# Changing a minibinder against ExbD

The binder covered a patch on the biopolymer transporter ExbD from Actinomycetota where loops run into helices. One side offered acidic side chains beside exposed methionines, and the other mixed polar groups with a small nonpolar surface of proline and alanine. All structures and binding changes described here were computed, and none was measured.

Target sequence, possibly a single domain of the protein: MPERYDLRAMQYGPDPMMFFEDTFNRISAELNPGQEATVVVNPEKMNEPVAQIANLAEASGLSVIMVRETASDEAVIEVKKRAA

Starting binder, 92 residues: MIDMSYEEFKKTELGQRFRKRFKQLLDFLYKSLKLGNLELTEEIIDSILDEALRELVEEAKGKSEEEIRENISPYVNAKRERFEEILRELAQ

Here is the predicted structure of the unmutated complex.
């Protein structure tokens, strides 16, 4: 079963890149190799493009499967933890 | 209050954090614009980041450190158009 991480209600802080770097590292640590996850974010709470945020997952050992901006306040980033 | 010189600021934790964020934005734009014939040397990258950081020091004069720390994302992303312009000019 894919995990789901809905981050829309969280506070990203004054430096969303820091928040997401930390968050993707934690998500990666929680997933098993090959496991997929859906990460939902609110683009209205940050100035950074969702694609830039999604790139942070790659640095945490997560491959980005898909990025979809479904509403002004909702974007979906699907990731998969890379095999060891 | 930010009233230190550029050379002093770039050595601080805050200055280093801004430099890292500017680099991340630049890297993102470089990849996103798919300027395949453009090769970014470290000298060119450093020049772009130094310009951005010098501009930040001037913009931050007279402002509190708290105001700057509470607005890292807006200050960084204000450079998006300038970075894109530079990259496109270099790719010509």
């Amino acid at each position: 079963m894919p995990e789901r991480y809905d981050l829309r209600a969280m506070q990203y802080g004054p430096d969303p890149m820091m928040f997401f770097e930390d968050t993707f590292n934690r998500i990666s640590a929680e997933l098993n190799p090959g496991q997929e996850a859906t990460v939902v974010v609110n683009p209205e709470k940050m100035n950074e493009p969702v694609a830039q945020i999604a790139n942070l997952a790659e640095a945490s050992g997560l491959s980005v499967i898909m990025v979809r901006e479904t509403a002004s306040d909702e974007a979906v980033i699907e990731v998969k933890k890379r095999a060891a | 209050m930010i009233d230190m010189s550029y050379e002093e600021f770039k050595k601080t934790e805050l200055g280093q954090r801004f430099r890292k964020r500017f680099k991340q934005l630049l890297d993102f734009l470089y990849k996103s614009l798919k300027l395949g014939n453009l090769e970014l040397t470290e000298e060119i990258i450093d020049s772009i980041l130094d310009e951005a950081l010098r501009e930040l020091v001037e913009e931050a004069k007279g402002k509190s450190e708290e105001e700057i720390r509470e607005n890292i994302s807006p200050y960084v992303n204000a450079k998006r158009e300038r970075f894109e312009e530079i990259l496109r000019e270099l790719a010509q």

At the start, binder helix 2 faced target D15, M17, M18 and E21 and reached across to P49, A51 and Q52. Binder helix 4 lay against target residues 14–16 and 47–49. Every change below was made in the binder, on the best design so far.

## 1. R17N and R21F

The binder bearing R17N and R21F was predicted to fall far short of the starting design. In helix 2, R17 had rested against target M18, while R21 had lain along target D15 and M17 and formed salt bridges with D15 and E21. The mutant could not be placed reliably, so its contacts were unknown. Removing positive charge beside an acidic patch was a plausible cause, though the changes were not separated.

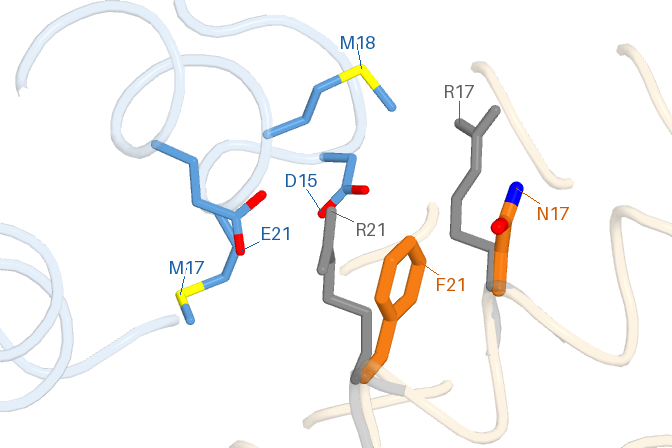
R17N and R21F overlaid on the earlier pose near target D15, M17, M18 and E21, with old side chains gray, new ones orange and target residues blue. Dashes in these pictures mark polar contacts in a single prediction; some don't hold up in repeat predictions, and the text doesn't count them.

## 2. F28N and R80F

The F28N, R80F mutant was dropped, with far weaker predicted binding. F28 in helix 2 had covered target P49, A51 and Q52, and R80 in helix 4 had touched P49 and hydrogen-bonded to the backbone of target N47. No dependable pose emerged. Asparagine offers little nonpolar surface and a phenylalanine side chain cannot donate that bond, so either change could have hurt.

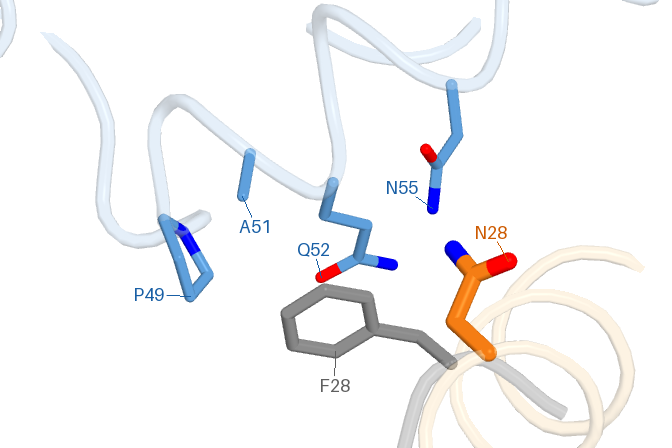
F28N overlaid on the earlier pose, with target P49, A51, Q52 and N55.

## 3. L25M and N77D

L25M and N77D left the binder stronger in the prediction, and both were carried forward. Position 25 in helix 2 only grazed target Q52, before and after. In helix 4, D77 stayed against target N47 but lost the hydrogen bond that N77 had donated to target E48. Binder R80 gained a hydrogen bond to Q52, which may have compensated, but neither change could be credited alone.

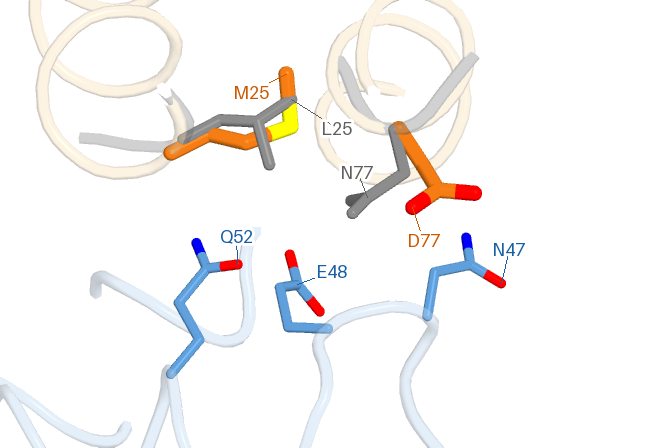
L25M and N77D with target N47, E48 and Q52.

## 4. R21M and Q24Y

The binder bearing R21M and Q24Y was predicted to perform far below the best design so far, and its placement was uncertain. Methionine could supply nonpolar bulk, but not R21's salt bridges to target D15 and E21. Q24, a helical turn away, had touched target M17 and hydrogen-bonded to E21. Together the changes probably dismantled the polar pairing around that glutamate.

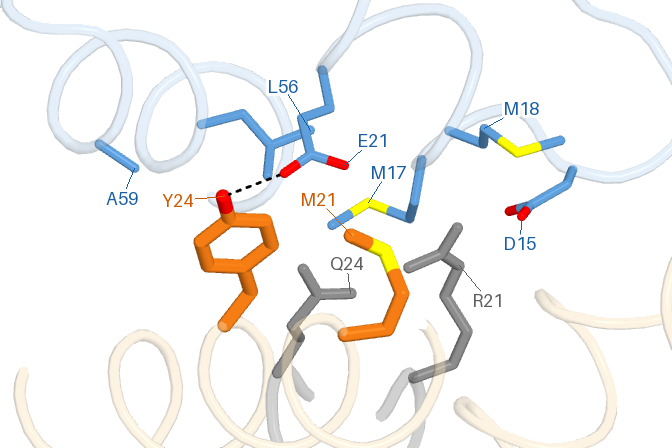
R21M and Q24Y with target D15, M17, M18, E21, L56 and A59.

## 5. R17Y, M25F and E70K

The R17Y, M25F, E70K mutant was set aside as a weaker predicted binder. Y17 kept the contact with target M18 and added packing and a hydrogen bond to target D15. F25 and K70 remained marginal, near target Q52 and P14 respectively. However, binder R21 lost its packing against D15 and traded its salt bridge with target E21 for one with E48, while binder Q24 lost its bond to E21. The tyrosine's new contacts may have come at its neighbours' expense.

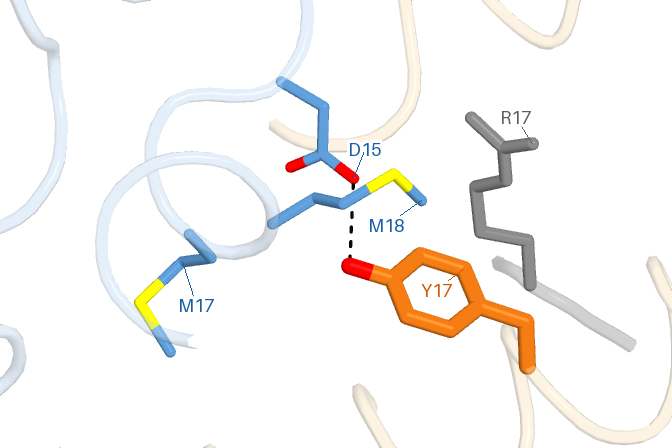
R17Y with target D15, M17 and M18.

## 6. P74E

P74E left the binder weaker in the model and was not kept. Both side chains merely brushed target N47 from helix 4. The losses lay elsewhere: binder S73 gave up its contact with target P16 and its hydrogen bond to N47, and R80 lost its bond to target Q52. Proline restricts the backbone, so it may have helped hold the adjacent serine in place.

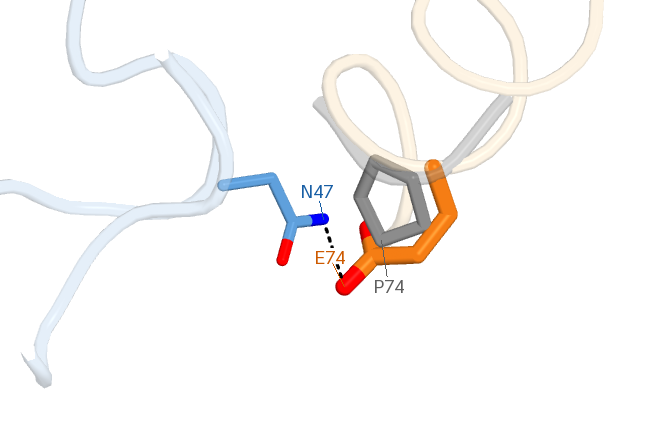
P74E beside target N47.

## 7. R17K and D77S

The binder bearing R17K and D77S was predicted to underperform the best design so far. K17 exchanged arginine's contact with target M18 for packing and a salt bridge with target D15, while S77 still touched target N47. Binder K20 lost its salt bridge to target E21, and R80 its hydrogen bond to Q52. The new charge pair apparently did not repay those losses.

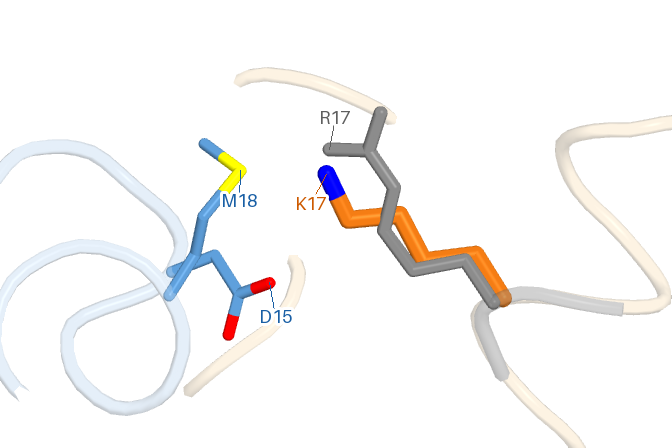
R17K with target D15 and M18.

## 8. R69F and I72L

The R69F, I72L mutant was dropped, its computed binding far poorer. In helix 4, R69 had only skimmed target P14, whereas I72 had sat against target D15. Leucine matches isoleucine in size but branches differently, and phenylalanine replaces a flexible charge with a rigid ring. Without a trustworthy pose, neither could be singled out.

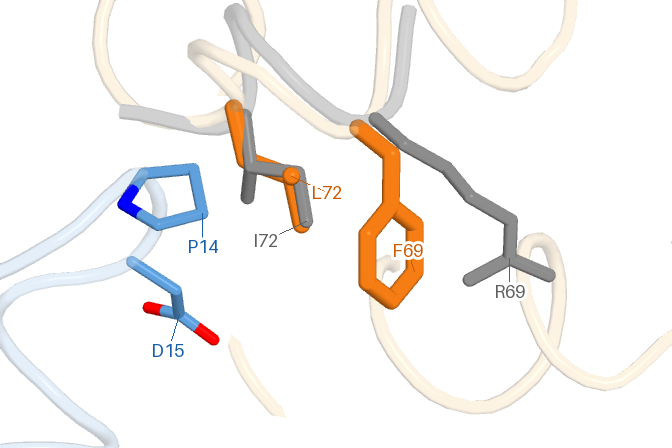
R69F and I72L with target P14 and D15.

## 9. P74F

P74F left the binder far weaker in the prediction, with no well-defined position on the target. The proline's light touch on target N47 could hardly explain this. Since both an acidic and an aromatic replacement had done harm, its compact shape or backbone constraint seemed the likelier asset.

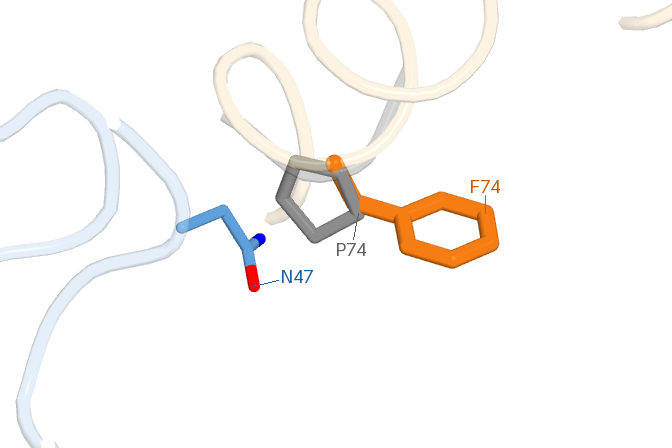
P74F overlaid on the earlier pose beside target N47.

## 10. K20L, M25R and F28Q

The binder bearing K20L, M25R and F28Q was predicted to trail the best design so far by a wide margin. These helix 2 changes removed the K20 salt bridge to target E21, put a charge near target Q52 and replaced the ring over target P49 and A51 with a polar amide. The pose was unreliable, and any of them could have contributed.

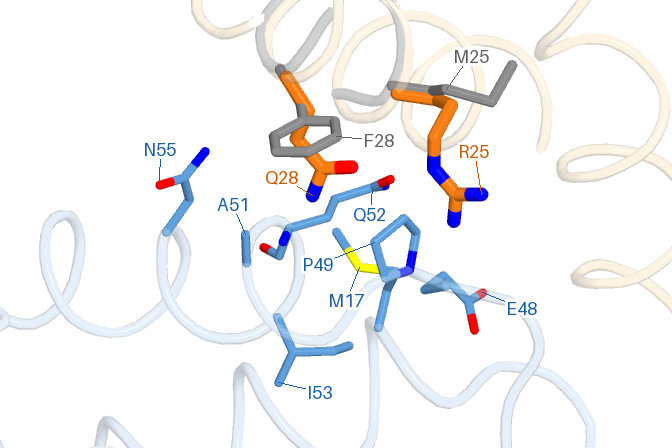
M25R and F28Q overlaid on the earlier pose, with target residues including M17, P49, A51 and Q52.

## 11. D3N and M25A

The D3N, M25A mutant was kept, with better predicted binding. Position 3, in a loop, had no lasting target contact in either form. A25 grazed target Q52 as methionine had, suggesting that a long side chain was unnecessary there. Binder R80 lost its packing against target P49, so the contacts did not explain the gain.

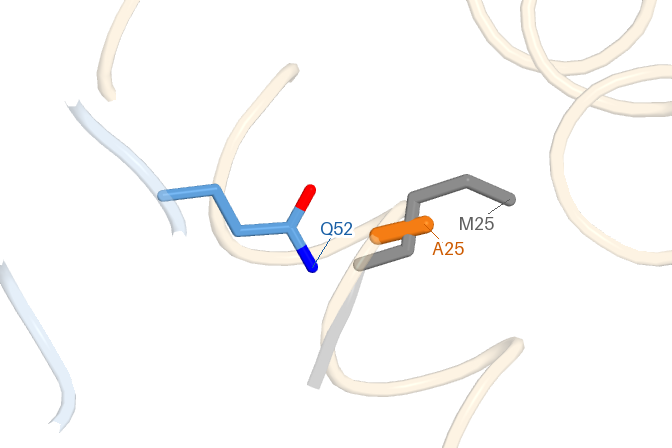
M25A beside target Q52.

## 12. R17K and L35R

R17K and L35R left the binder weaker in the model and were discarded. R17 by now only brushed target D15 and M18, whereas K17 lay against D15 and formed a salt bridge with it. Loop position 35 stayed clear of the target, and binder R80 regained its contact with target P49. The added contacts gave no reason for the decline. Lysine 17 had again appeared in a poorer mutant, but never alone.

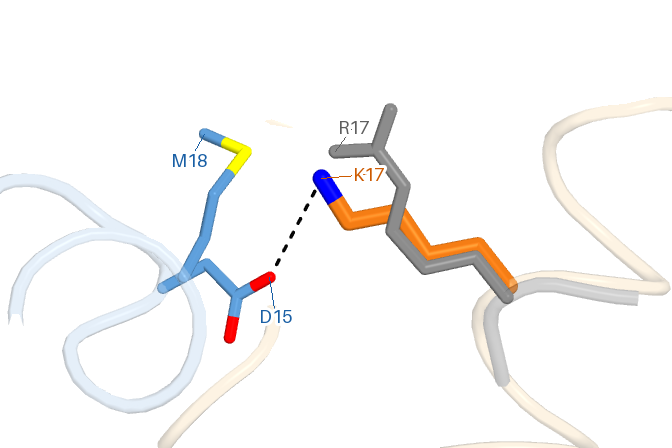
R17K with target D15 and M18.

## 13. A25L, P74E and K79N

The binder bearing A25L, P74E and K79N was predicted to do far worse than the best design so far, and it found no credible pose. A25 and P74 had lightly touched target Q52 and N47 respectively, while K79 in helix 4 had made no persistent contact. P74E was a natural suspect, having hurt alone, though the other changes may have deepened the loss.

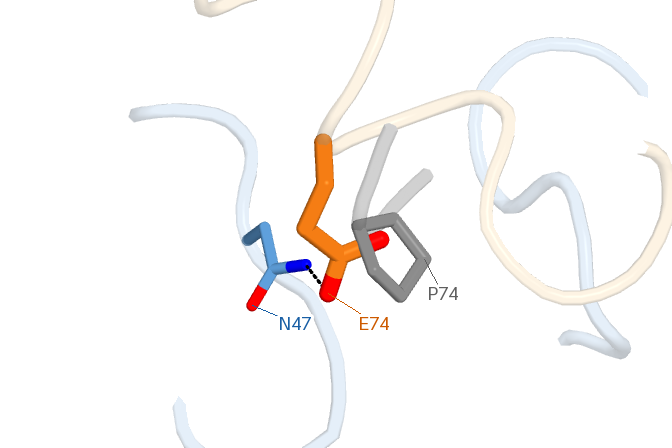
P74E beside target N47.

## 14. K20Y, F28P and R80Y

The K20Y, F28P, R80Y mutant was dropped, with much weaker predicted binding and an unresolved placement. K20 had been only loosely touching target E21, but F28 had covered target P49, A51 and Q52, and R80 had hydrogen-bonded to Q52. Besides removing the aromatic ring, proline at 28 could have distorted helix 2.

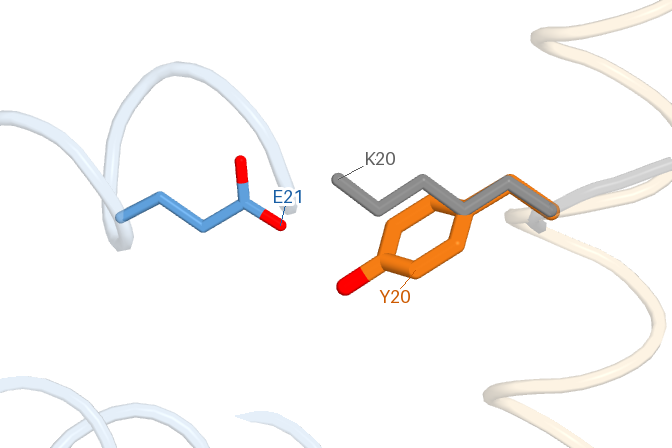
K20Y overlaid on the earlier pose beside target E21.

## 15. K10S

K10S left the binder stronger in the prediction and was carried forward. Neither lysine nor serine at this helix 1 position held a contact with the target. The gain belonged to this change alone, but the interface offered no explanation for it.

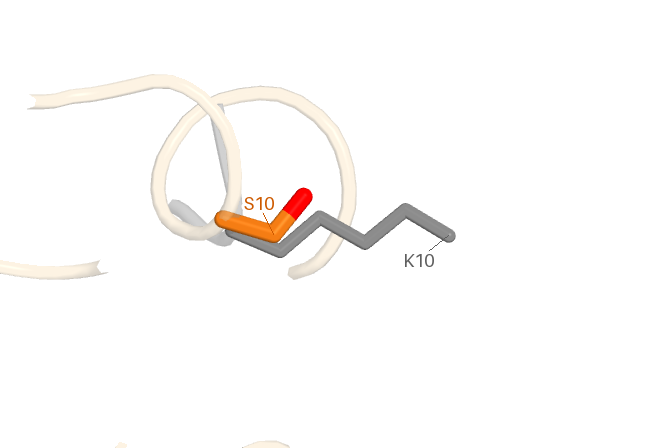
K10S, with no target residue close enough to be drawn.

## 16. E39K, N71M and D77N

The binder bearing E39K, N71M and D77N was predicted to outperform the best design so far, and it took that place. Loop position 39 stayed away from the target, and M71 in helix 4 lost asparagine's faint contact with target P14. The restored N77 lay against target N47 and E48 and again hydrogen-bonded to E48, while binder R80 recovered its contact with target P49. An amide should suit a neighbouring glutamate better than another acid does. Still, D77 had also arrived in an improved mutant, and neither swap was tested alone.

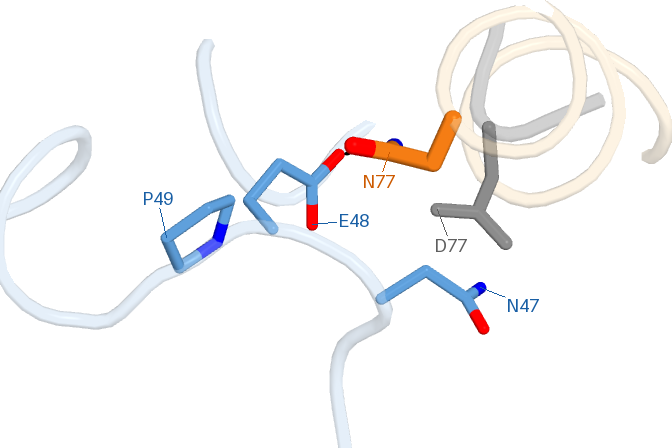
D77N with target N47, E48 and P49.

## 17. E70R and R80K

The E70R, R80K mutant was set aside, with poorer predicted binding. Position 70 continued to graze target P14. K80 kept the hydrogen bond to target Q52 but lost the packing against P49. Binder S73 also lost its backbone hydrogen bond to P14, and N77 its bond to target E48. Arginine's broad, flat end may have seated helix 4 better than lysine's, although E70R could have shared the blame.

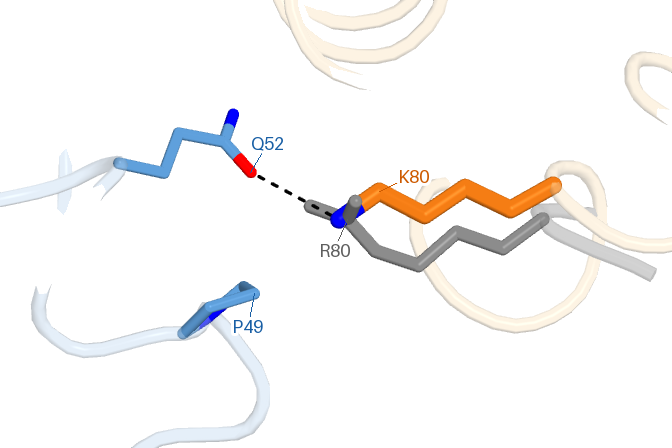
R80K with target P49 and Q52.

## 18. F28I

F28I left the binder far weaker in the prediction and was not kept. I28 still touched target Q52 and picked up N55, but no longer covered P49 or A51. Across the interface, the hydrogen bonds from binder S73 to target P14 and from binder N77 to target E48 disappeared. Hydrophobicity alone was evidently insufficient, and the ring's reach and flat face probably helped position the whole binder.

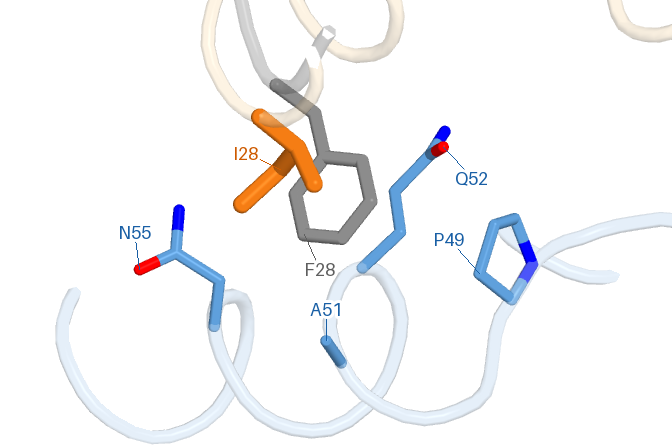
F28I with target P49, A51, Q52 and N55.

## What the target wanted

The best design was mutant 16, which differed from the start by D3N, K10S, L25A, E39K and N71M. Its predicted binding was far better, and its interface was modelled with confidence.

Final sequence: MINMSYEEFSKTELGQRFRKRFKQALDFLYKSLKLGNLKLTEEIIDSILDEALRELVEEAKGKSEEEIREMISPYVNAKRERFEEILRELAQ

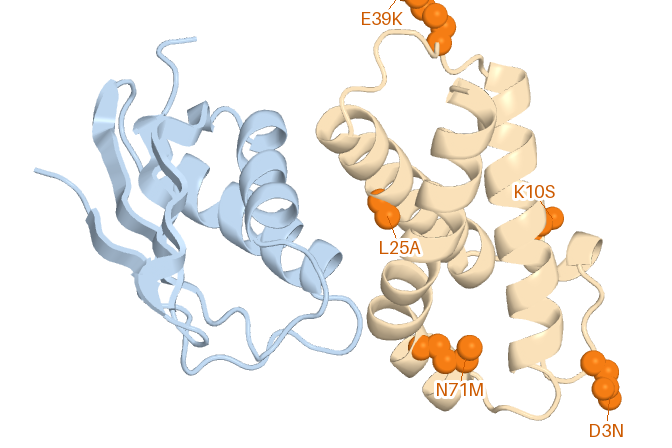
The final complex, with the target pale blue, the binder pale orange and side chains that differ from the start as orange spheres.

The predictions favored keeping the original core of the interface, as all the lasting changes lay at its edge or away from it. On binder helix 2, that meant positive side chains facing the acids: R17 paired with target D15, K20 with E21, and R21 with both. Binder Q24 supplied an amide for target E21 and, like R21, lay against M17. The clearest preference was for the aromatic F28 over target P49, A51 and Q52, while alanine sufficed at binder position 25.

On helix 4, the favored design had nonpolar I72 against target D15 and small, polar S73 bonding to the P14 backbone and to N47 and E48. P74 sat beside that serine, N77 donated a hydrogen bond to target E48, and R80 spanned target P49 and Q52.

The predictions argued most directly against replacing binder F28 or P74, each of which suffered when changed alone. Evidence from combined changes also discouraged stripping positive charge from the face opposite target D15 and E21, replacing binder R80, or counting on a new contact at binder position 17 to improve the whole interface.